Biochemist: The target is a thioredoxin domain-containing protein from Piscirickettsiaceae: MTPSQAQETPEITFIDLDGKSSKLSDYRGKWVVVNLWATWCPPCLKEIPDLVMFHEDHAKKDAIVIGVNYEDIDPQKVKNFAESQLVNYPIVRFEGKVDGRTTPFGKLQGLPTTYMITPEGKIVAARTGMVDGKMLEDFINNYQ

The starting design is an 80-residue minibinder: MKVFTAEELKKAIDEVYEEAEREVEKRGEPYIELLEVRFKDGEVKEAYVVFYKDEDGEFDAFFAWAESEEKAREIYKRIR

This is the structural model for those sequences.
Amino acid sequence: MTPSQAQETPEITFIDLDGKSSKLSDYRGKWVVVNLWATWCPPCLKEIPDLVMFHEDHAKKDAIVIGVNYEDIDPQKVKNFAESQLVNYPIVRFEGKVDGRTTPFGKLQGLPTTYMITPEGKIVAARTGMVDGKMLEDFINNYQ
Amino acid sequence: MKVFTAEELKKAIDEVYEEAEREVEKRGEPYIELLEVRFKDGEVKEAYVVFYKDEDGEFDAFFAWAESEEKAREIYKRIR
């Protein structure tokens, strides 16, 4: 039996596209929607408008989107791409090399993958596949 | 297999998804497409995109970290 359990998120360091570090714990007090994506991933591209709108609606109050770029290309290409898609949320990478199989949150099956993290820092949901604003809002509103 | 540059894929994404949604509806099962994306620096990425209906009956898709259609289908079954 493999029960699904909410777990404390390990201390996660992000590196932005300019090389500046930040930590997942910097966002305590808000829901954190961690969205793993790549510029060449069609379903990732399809969901960007919804993530942008969700972030715009929530970032100053109860939830933030963090886009984690999961590919090993020139960070400037990623910045240019994100600007072209009007991305308004932070774009970062995990520390270390992209191996196509793992993340600090666990094994990666495909892209996009979205993790829902509570204001207290616990991972409470993960989804491989696309998300939209309604799905994210419903999850947060119905949590607990 | 469908072949795009990154710019072409960005512009065609809605049409690709509309066609895939119709195919999933017609088949009543997951539809897997091999996509090739070509970049300006000559780099080429190939990946299987799995198109399907999710647990709520809504159309969904993901890029599978797989080296074959068989492996992509195995991943789909694992994450259902």
């Amino acid at each position: 039996m493999t029960p699904s359990q909410a777990q404390e998120t390990p201390e996660i360091t992000f590196i932005d596209l300019d090389g500046k570090s930040s930590k997942l714990s910097d966002y305590r007090g808000k829901w954190v929607v961690v969205n793993l994506w790549a510029t060449w991933c069609p379903p990732c591209l399809k969901e960007i408008p919804d993530l942008v709108m969700f972030h715009e609606d929530h970032a100053k109050k109860d939830a933030i989107v963090i886009g984690v770029n999961y590919e090993d290309i020139d960070p400037q290409k990623v910045k240019n791409f994100a600007e072209s898609q009007l991305v308004n949320y932070p774009i970062v990478r995990f520390e270390g090399k992209v191996d196509g199989r793992t993340t600090p949150f666990g094994k990666l099956q495909g892209l996009p993958t979205t993790y829902m993290i509570t204001p207290e820092g616990k991972i409470v949901a993960a989804r491989t596949g696309m998300v939209d604003g309604k799905m994210l809002e419903d999850f947060i509103n119905n949590y607990q | 297999m469908k072949v795009f540059t990154a710019e072409e894929l960005k512009k065609a994404i809605d049409e690709v998804y509309e066609e895939a949604e119709r195919e999933v509806e017609k088949r009543g099962e997951p539809y897997i497409e091999l996509l090739e994306v070509r970049f300006k620096d000559g780099e080429v990425k190939e990946a299987y995109v799995v198109f399907y209906k999710d647990e709520d009956g809504e159309f969904d898709a993901f890029f599978a970290w797989a080296e074959s259609e068989e492996k992509a289908r195995e991943i789909y079954k694992r994450i259902r």

Where do they meet?

Structural biologist: The binder's first helix and sheet cover the target's Trp40, Cys41, Pro42 and Pro43, while its fourth strand and the following loop make backbone hydrogen bonds with target Leu111 and Gln109. All structures and binding effects here are computed predictions, not experimental findings.

Biochemist: True or false: Phe63Leu would cost the binder some binding.

Structural biologist: False; predicted binding rises sharply, and this variant becomes the parent, the design that further mutations build on. On the fourth strand, leucine gives up target Pro42 and Pro43 but keeps Trp40, Cys41 and the backbone bond to Leu111. Binder Leu9, Val37 and Ala47 now reach target Trp40, suggesting that the smaller side chain lets the surfaces settle together.

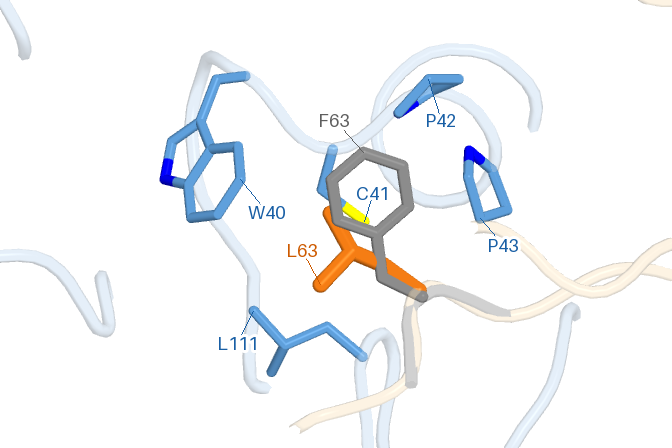
Phe63Leu, with the old side chain gray, the new one orange, and target Trp40, Cys41, Pro42, Pro43 and Leu111 blue. Throughout, dashed lines are the polar contacts of just the one model drawn; some don't hold up in repeat predictions, and the text doesn't count them.

Biochemist: Does Glu43Arg + Ile75Val leave binding intact?

Structural biologist: No, it impairs predicted binding. On the third strand, arginine meets target Ile73 but trades one like-charge neighbor, target Asp72, for another, Lys77. Either second-helix residue at 75 only grazes target Gln109, and binder Val49 loses target Pro42. Either mutation could be responsible.

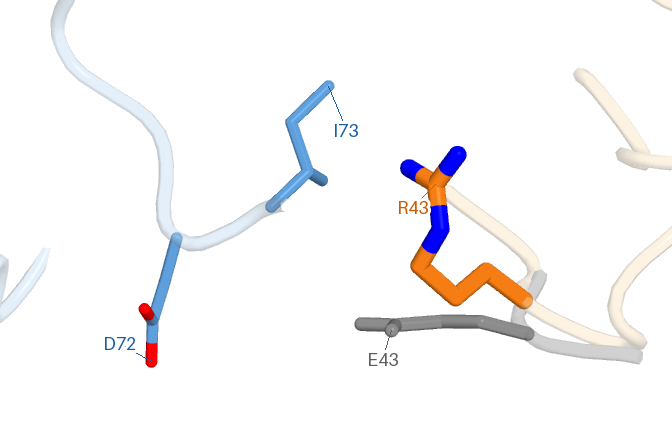
Glu43Arg beside target Asp72 and Ile73.

Biochemist: Would the binder bind better or worse after Trp65Gly?

Structural biologist: Far worse, by prediction. This loop tryptophan lies against target Trp40, Tyr70, Gly100 and Gln109 through Leu111. Glycine removes that broad surface, a plausible cause, though the variant cannot be placed reliably on the target.

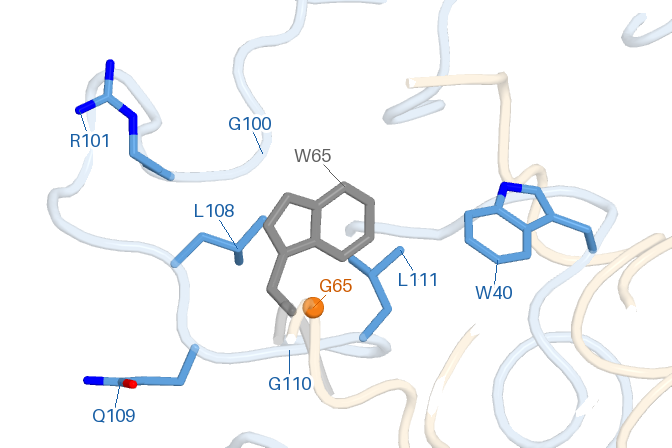
Trp65Gly laid onto the parent's pose, near target Trp40, Gly100, Gln109 and Leu111.

Biochemist: Assess whether Glu46Arg damages binding.

Structural biologist: It doesn't; modelled binding improves, making this the parent. Both third-strand residues merely brush target Trp40, and binder Trp65 loses its packing against target Gly100, so the contacts don't explain the gain.

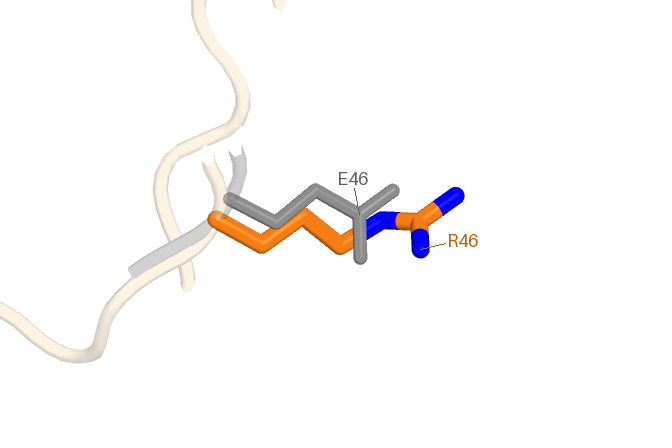
Glu46Arg, with no target residue close enough to draw.

Biochemist: True or false: Trp65Gly would cost this new parent some binding.

Structural biologist: True, a loss is predicted. Glycine keeps the backbone bond to target Gln109 but loses the ring's packing, including Trp40, Tyr70 and Leu108. Binder Leu63 gains packing against target Leu111, while binder Asp54 loses its salt bridge to target Arg127.

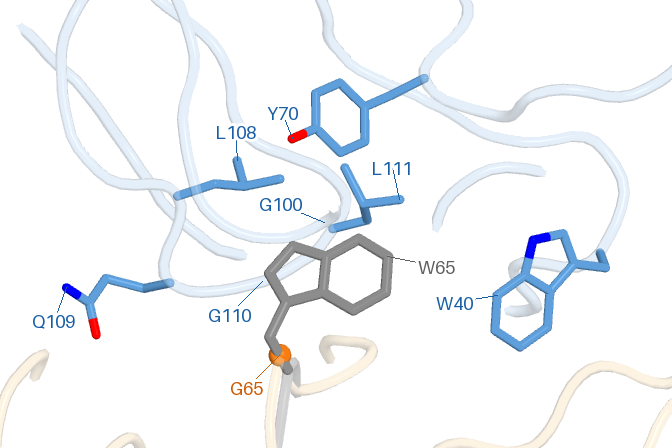
Trp65Gly among target Trp40, Tyr70, Leu108 and Gln109.

Biochemist: Does Ile13Leu + Arg78Lys preserve binding?

Structural biologist: No, computed binding weakens. In the first helix, residue 13 shifts from target Pro42 to Leu45 and Lys46; in the second, lysine loses arginine's hydrogen bond to target Gln109. Binder Leu9 and Lys10 also lose target Pro42 and Ser84, respectively. Even conservative swaps can rearrange an interface.

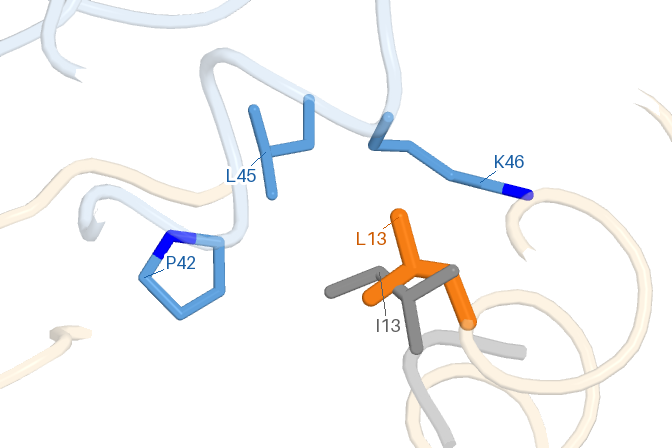
Ile13Leu beside target Pro42, Leu45 and Lys46.

Biochemist: Is binding better or worse after Tyr17Phe + Lys45Glu?

Structural biologist: Much better in the prediction, and both carry forward. First-helix Phe17 retains target Pro42, Pro43, Lys46 and Met130, and third-strand Glu45 stays against target Trp40. Binder Ile13 gains target Leu45, though binder Trp65 loses its backbone bond to target Gln109. Dropping the hydroxyl may suit that largely nonpolar patch, but neither mutation is tested alone.

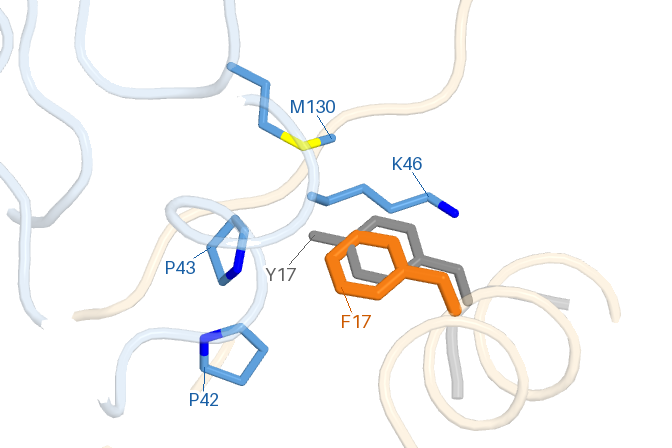
Tyr17Phe with target Pro42, Pro43, Lys46 and Met130.

Biochemist: Assess whether Tyr52Thr + Ile75Arg harms binding.

Structural biologist: It does; predicted binding suffers badly. Third-strand residue 52 loses its faint contact with target Thr128. Arginine only skims target Leu108 and Gln109, whereas isoleucine rests against the latter, and binder Arg78 loses its hydrogen bond there. Neighboring positive charges might unsettle the second helix.

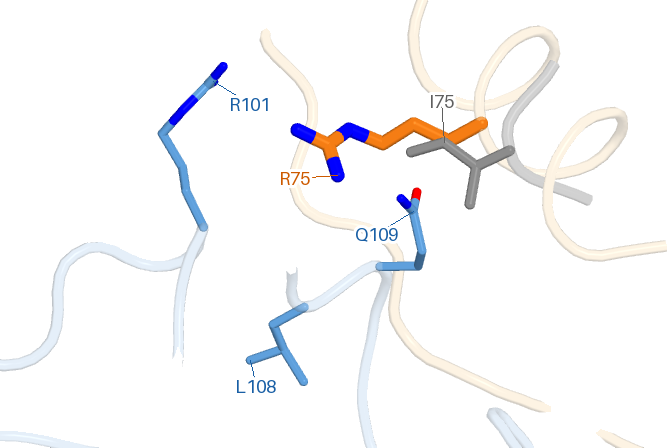
Ile75Arg near target Arg101, Leu108 and Gln109.

Biochemist: True or false: Arg46Lys + Arg78Leu would weaken binding.

Structural biologist: True, modelled binding falls. Residue 46 stays positive and marginal to target Trp40, but leucine's side chain cannot hydrogen-bond to target Gln109. That loss may matter, although binder Lys10 and Trp65 regain their bonds to target Ser84 and Gln109.

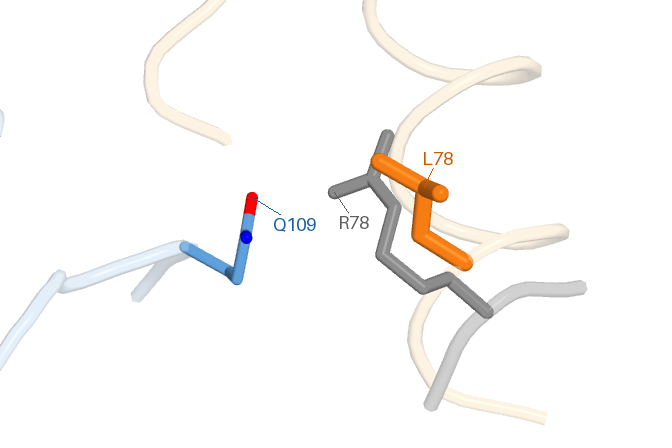
Arg78Leu beside target Gln109.

Biochemist: Does Phe62Val leave binding intact?

Structural biologist: No, predicted binding is severely impaired. This fourth-strand phenylalanine rests on target Thr128. Valine may be too short to fill that space, but no dependable arrangement of the complex emerges to confirm it.

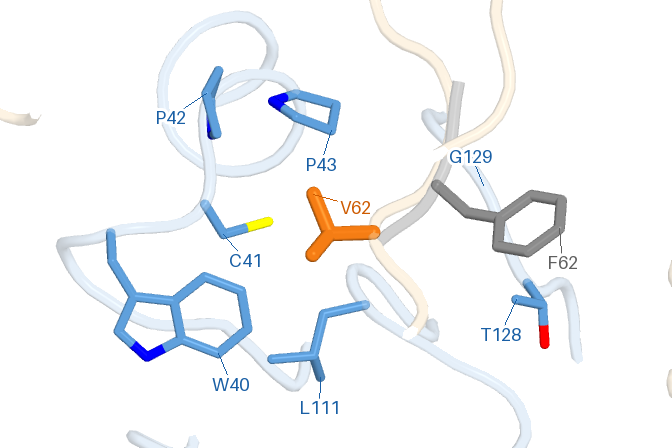
Phe62Val with target Leu111, Thr128 and Gly129.

Biochemist: Would Leu35Phe + Trp65Gly bind better or worse?

Structural biologist: Better, as modelled, and it becomes the parent. Second-strand Phe35 keeps target Pro42, while Gly65 exchanges tryptophan's packing for a backbone bond to target Gln109. Binder Val49 gains target Pro43, and binder Lys10 bonds to target Ser84. Aromatic rings often pack well against proline, but the parent has also changed since Trp65Gly was last tried alone, so the credit is uncertain.

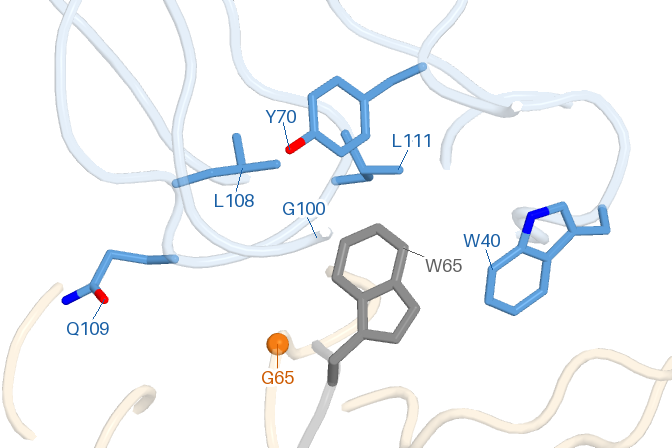
Trp65Gly near target Trp40, Tyr70, Gln109 and Leu111.

Biochemist: Assess whether Lys10Glu damages binding.

Structural biologist: It doesn't; predicted binding is stable, and the parent stays. This first-helix residue keeps target Phe81 while losing Gln85 and the Ser84 hydrogen bond, so those contacts seem dispensable.

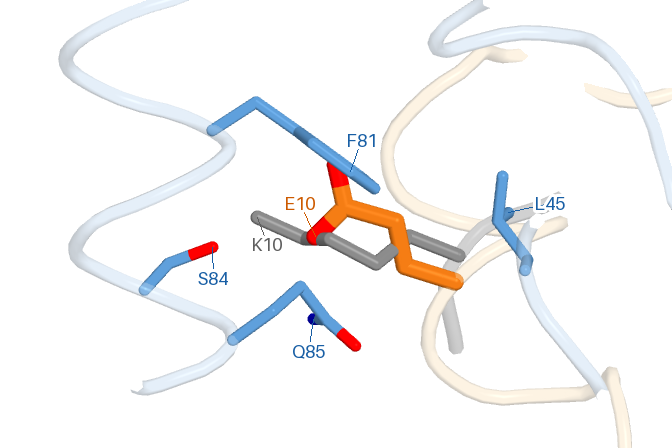
Lys10Glu beside target Phe81, Ser84 and Gln85.

Biochemist: True or false: Lys10Arg would cost some binding.

Structural biologist: False; binding is expected to be about the same, so the parent keeps lysine. Arginine contacts target Phe81 and Gln85 without bonding to Ser84. Charge appears to matter little here.

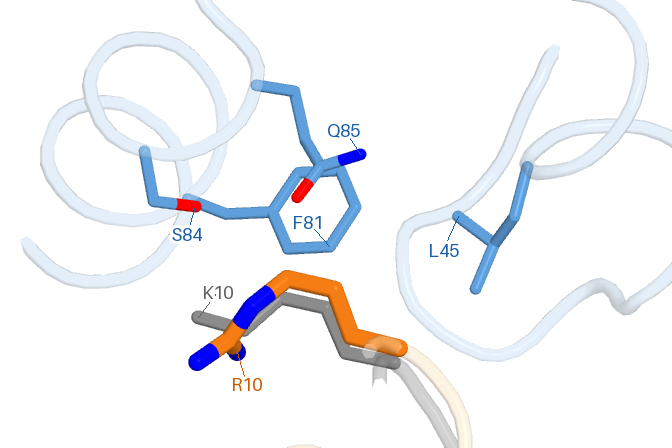
Lys10Arg beside target Phe81, Ser84 and Gln85.

Biochemist: Does binding hold up after Asp14Gln + Phe17Tyr?

Structural biologist: No, computed binding drops steeply. First-helix residue 14 trades its salt bridge with target Lys46 for a hydrogen bond, and binder Ile13 loses that lysine. Tyrosine keeps phenylalanine's contacts but returns a hydroxyl to the patch. Lost charge pairing, added polarity or both could be responsible.

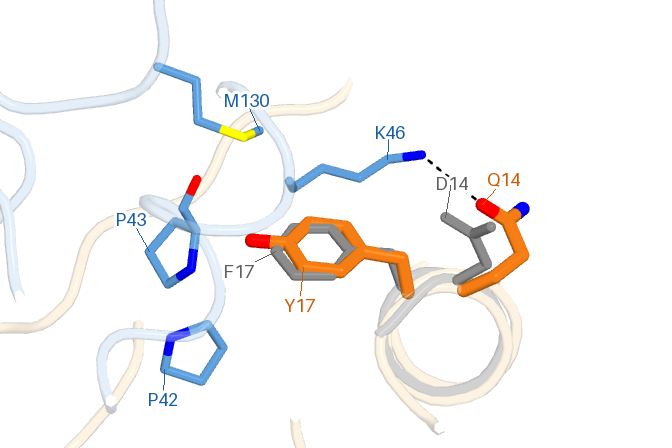
Asp14Gln + Phe17Tyr with target Pro42, Pro43, Lys46 and Met130.

Biochemist: Better or worse after Phe17Arg + Leu63Phe?

Structural biologist: Much worse, by prediction, with no trustworthy placement to inspect. A charge replaces the ring covering the target's prolines, and bulk returns beside target Trp40 and Cys41; either could spoil the fit.

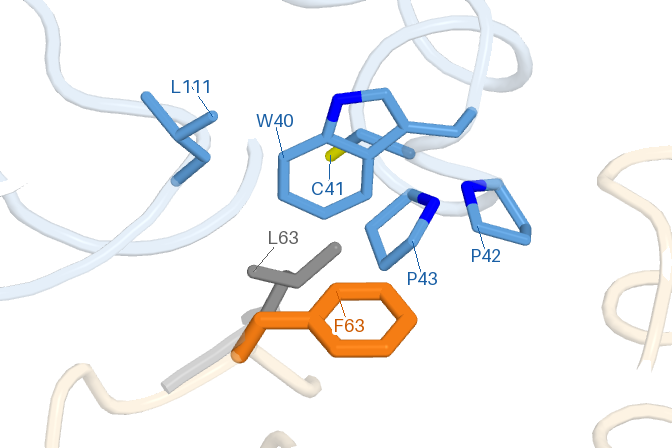
Leu63Phe near target Trp40, Cys41, Pro42 and Leu111.

Biochemist: Assess whether Ile13Gln hurts binding.

Structural biologist: It does; modelled binding suffers. Glutamine retains target Pro42 and Leu45 but loses Lys46. Its polar amide probably suits this greasy surface less than isoleucine does.

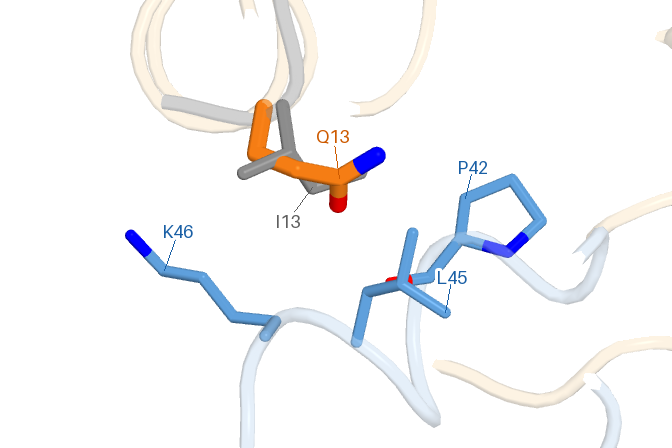
Ile13Gln with target Pro42, Leu45 and Lys46.

Biochemist: True or false: Leu9Tyr + Ala61Ile would reduce binding.

Structural biologist: True, and the predicted loss is large. First-helix Tyr9 hydrogen-bonds to the backbone of target Trp40 but loses Leu45; fourth-strand Ile61 keeps target Pro43 and adds Met130. Meanwhile binder Lys10 loses target Phe81 and Ser84, and binder Val49 loses target Pro42. The extra bulk may displace neighbors despite making new contacts.

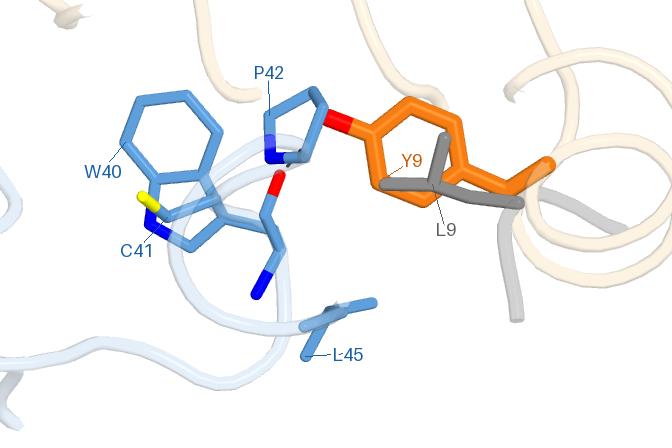
Leu9Tyr beside target Trp40, Cys41, Pro42 and Leu45.

Biochemist: Does Gly65Ala leave binding intact?

Structural biologist: Yes, essentially untouched in the prediction, and the parent stays. Alanine keeps the backbone bond to target Gln109 and, along with binder Ile75, adds packing there without evident benefit.

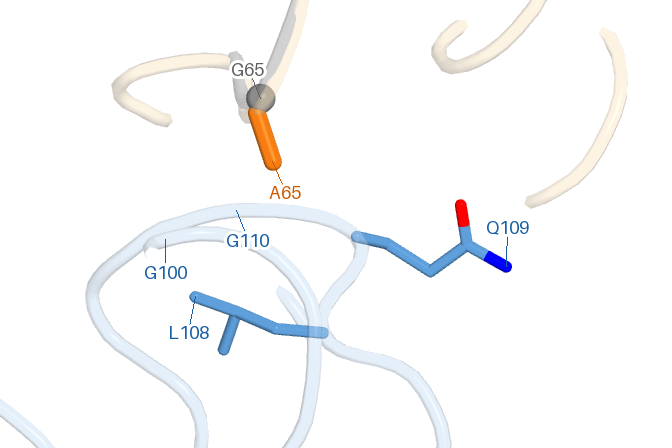
Gly65Ala near target Gly100, Leu108, Gln109 and Gly110.

Biochemist: Would the binder do better or worse with Leu63Phe alone?

Structural biologist: Predicted binding is far worse. Phenylalanine keeps target Trp40 and Leu111 but loses Cys41, and binder Leu9 comes off target Trp40. This mirrors Phe63Leu and supports the idea that the ring props the surfaces apart.

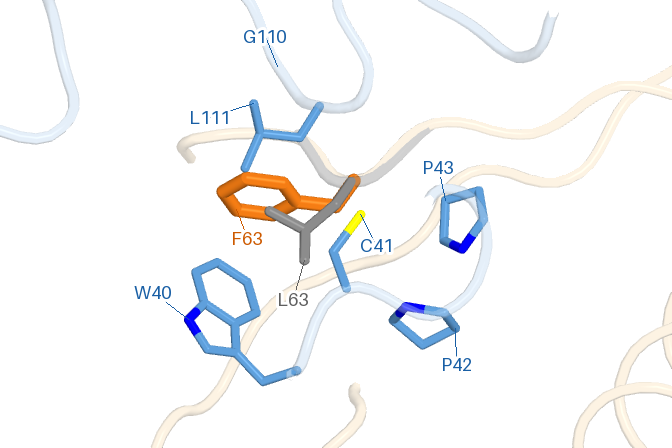
Leu63Phe among target Trp40, Cys41, Pro42, Pro43 and Leu111.

Biochemist: Which design comes out best overall?

Structural biologist: The one carrying Tyr17Phe + Leu35Phe + Lys45Glu + Glu46Arg + Phe63Leu + Trp65Gly, with a confidently modelled interface and far better predicted binding than the start: MKVFTAEELKKAIDEVFEEAEREVEKRGEPYIELFEVRFKDGEVERAYVVFYKDEDGEFDAFLAGAESEEKAREIYKRIR

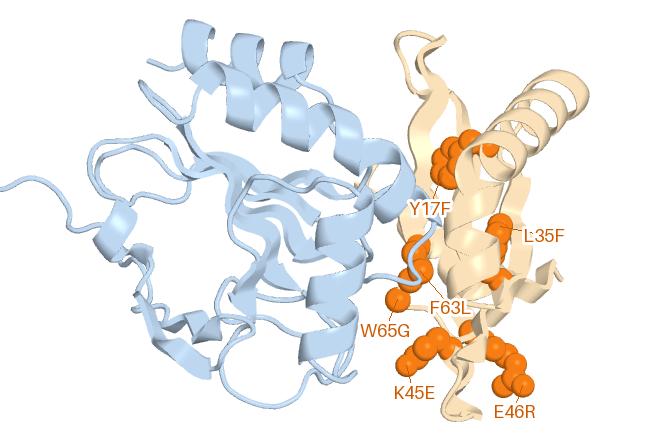
The final complex, with the target pale blue, the binder pale orange and side chains that differ from the start as orange spheres.

Biochemist: What does this target want from a binder?

Structural biologist: The predictions favor a close nonpolar fit around target Trp40 through Pro43. On the binder, single mutations support leucine at 63, whose backbone pairs with target Leu111, isoleucine at 13 and phenylalanine at 62. Arginine beats glutamate at 46, for unclear reasons. Paired mutations suggest, less firmly, phenylalanines at 17 and 35, Asp14 opposite target Lys46, and Arg78 near target Gln109.

Binder position 10 tolerates either charge. Position 65 depends on context: glycine or alanine serves in the final design, but removing tryptophan alone hurts earlier parents. The predictions disfavor phenylalanine at 63, valine at 62, a polar amide at 13, and enlarging 9 and 61 together.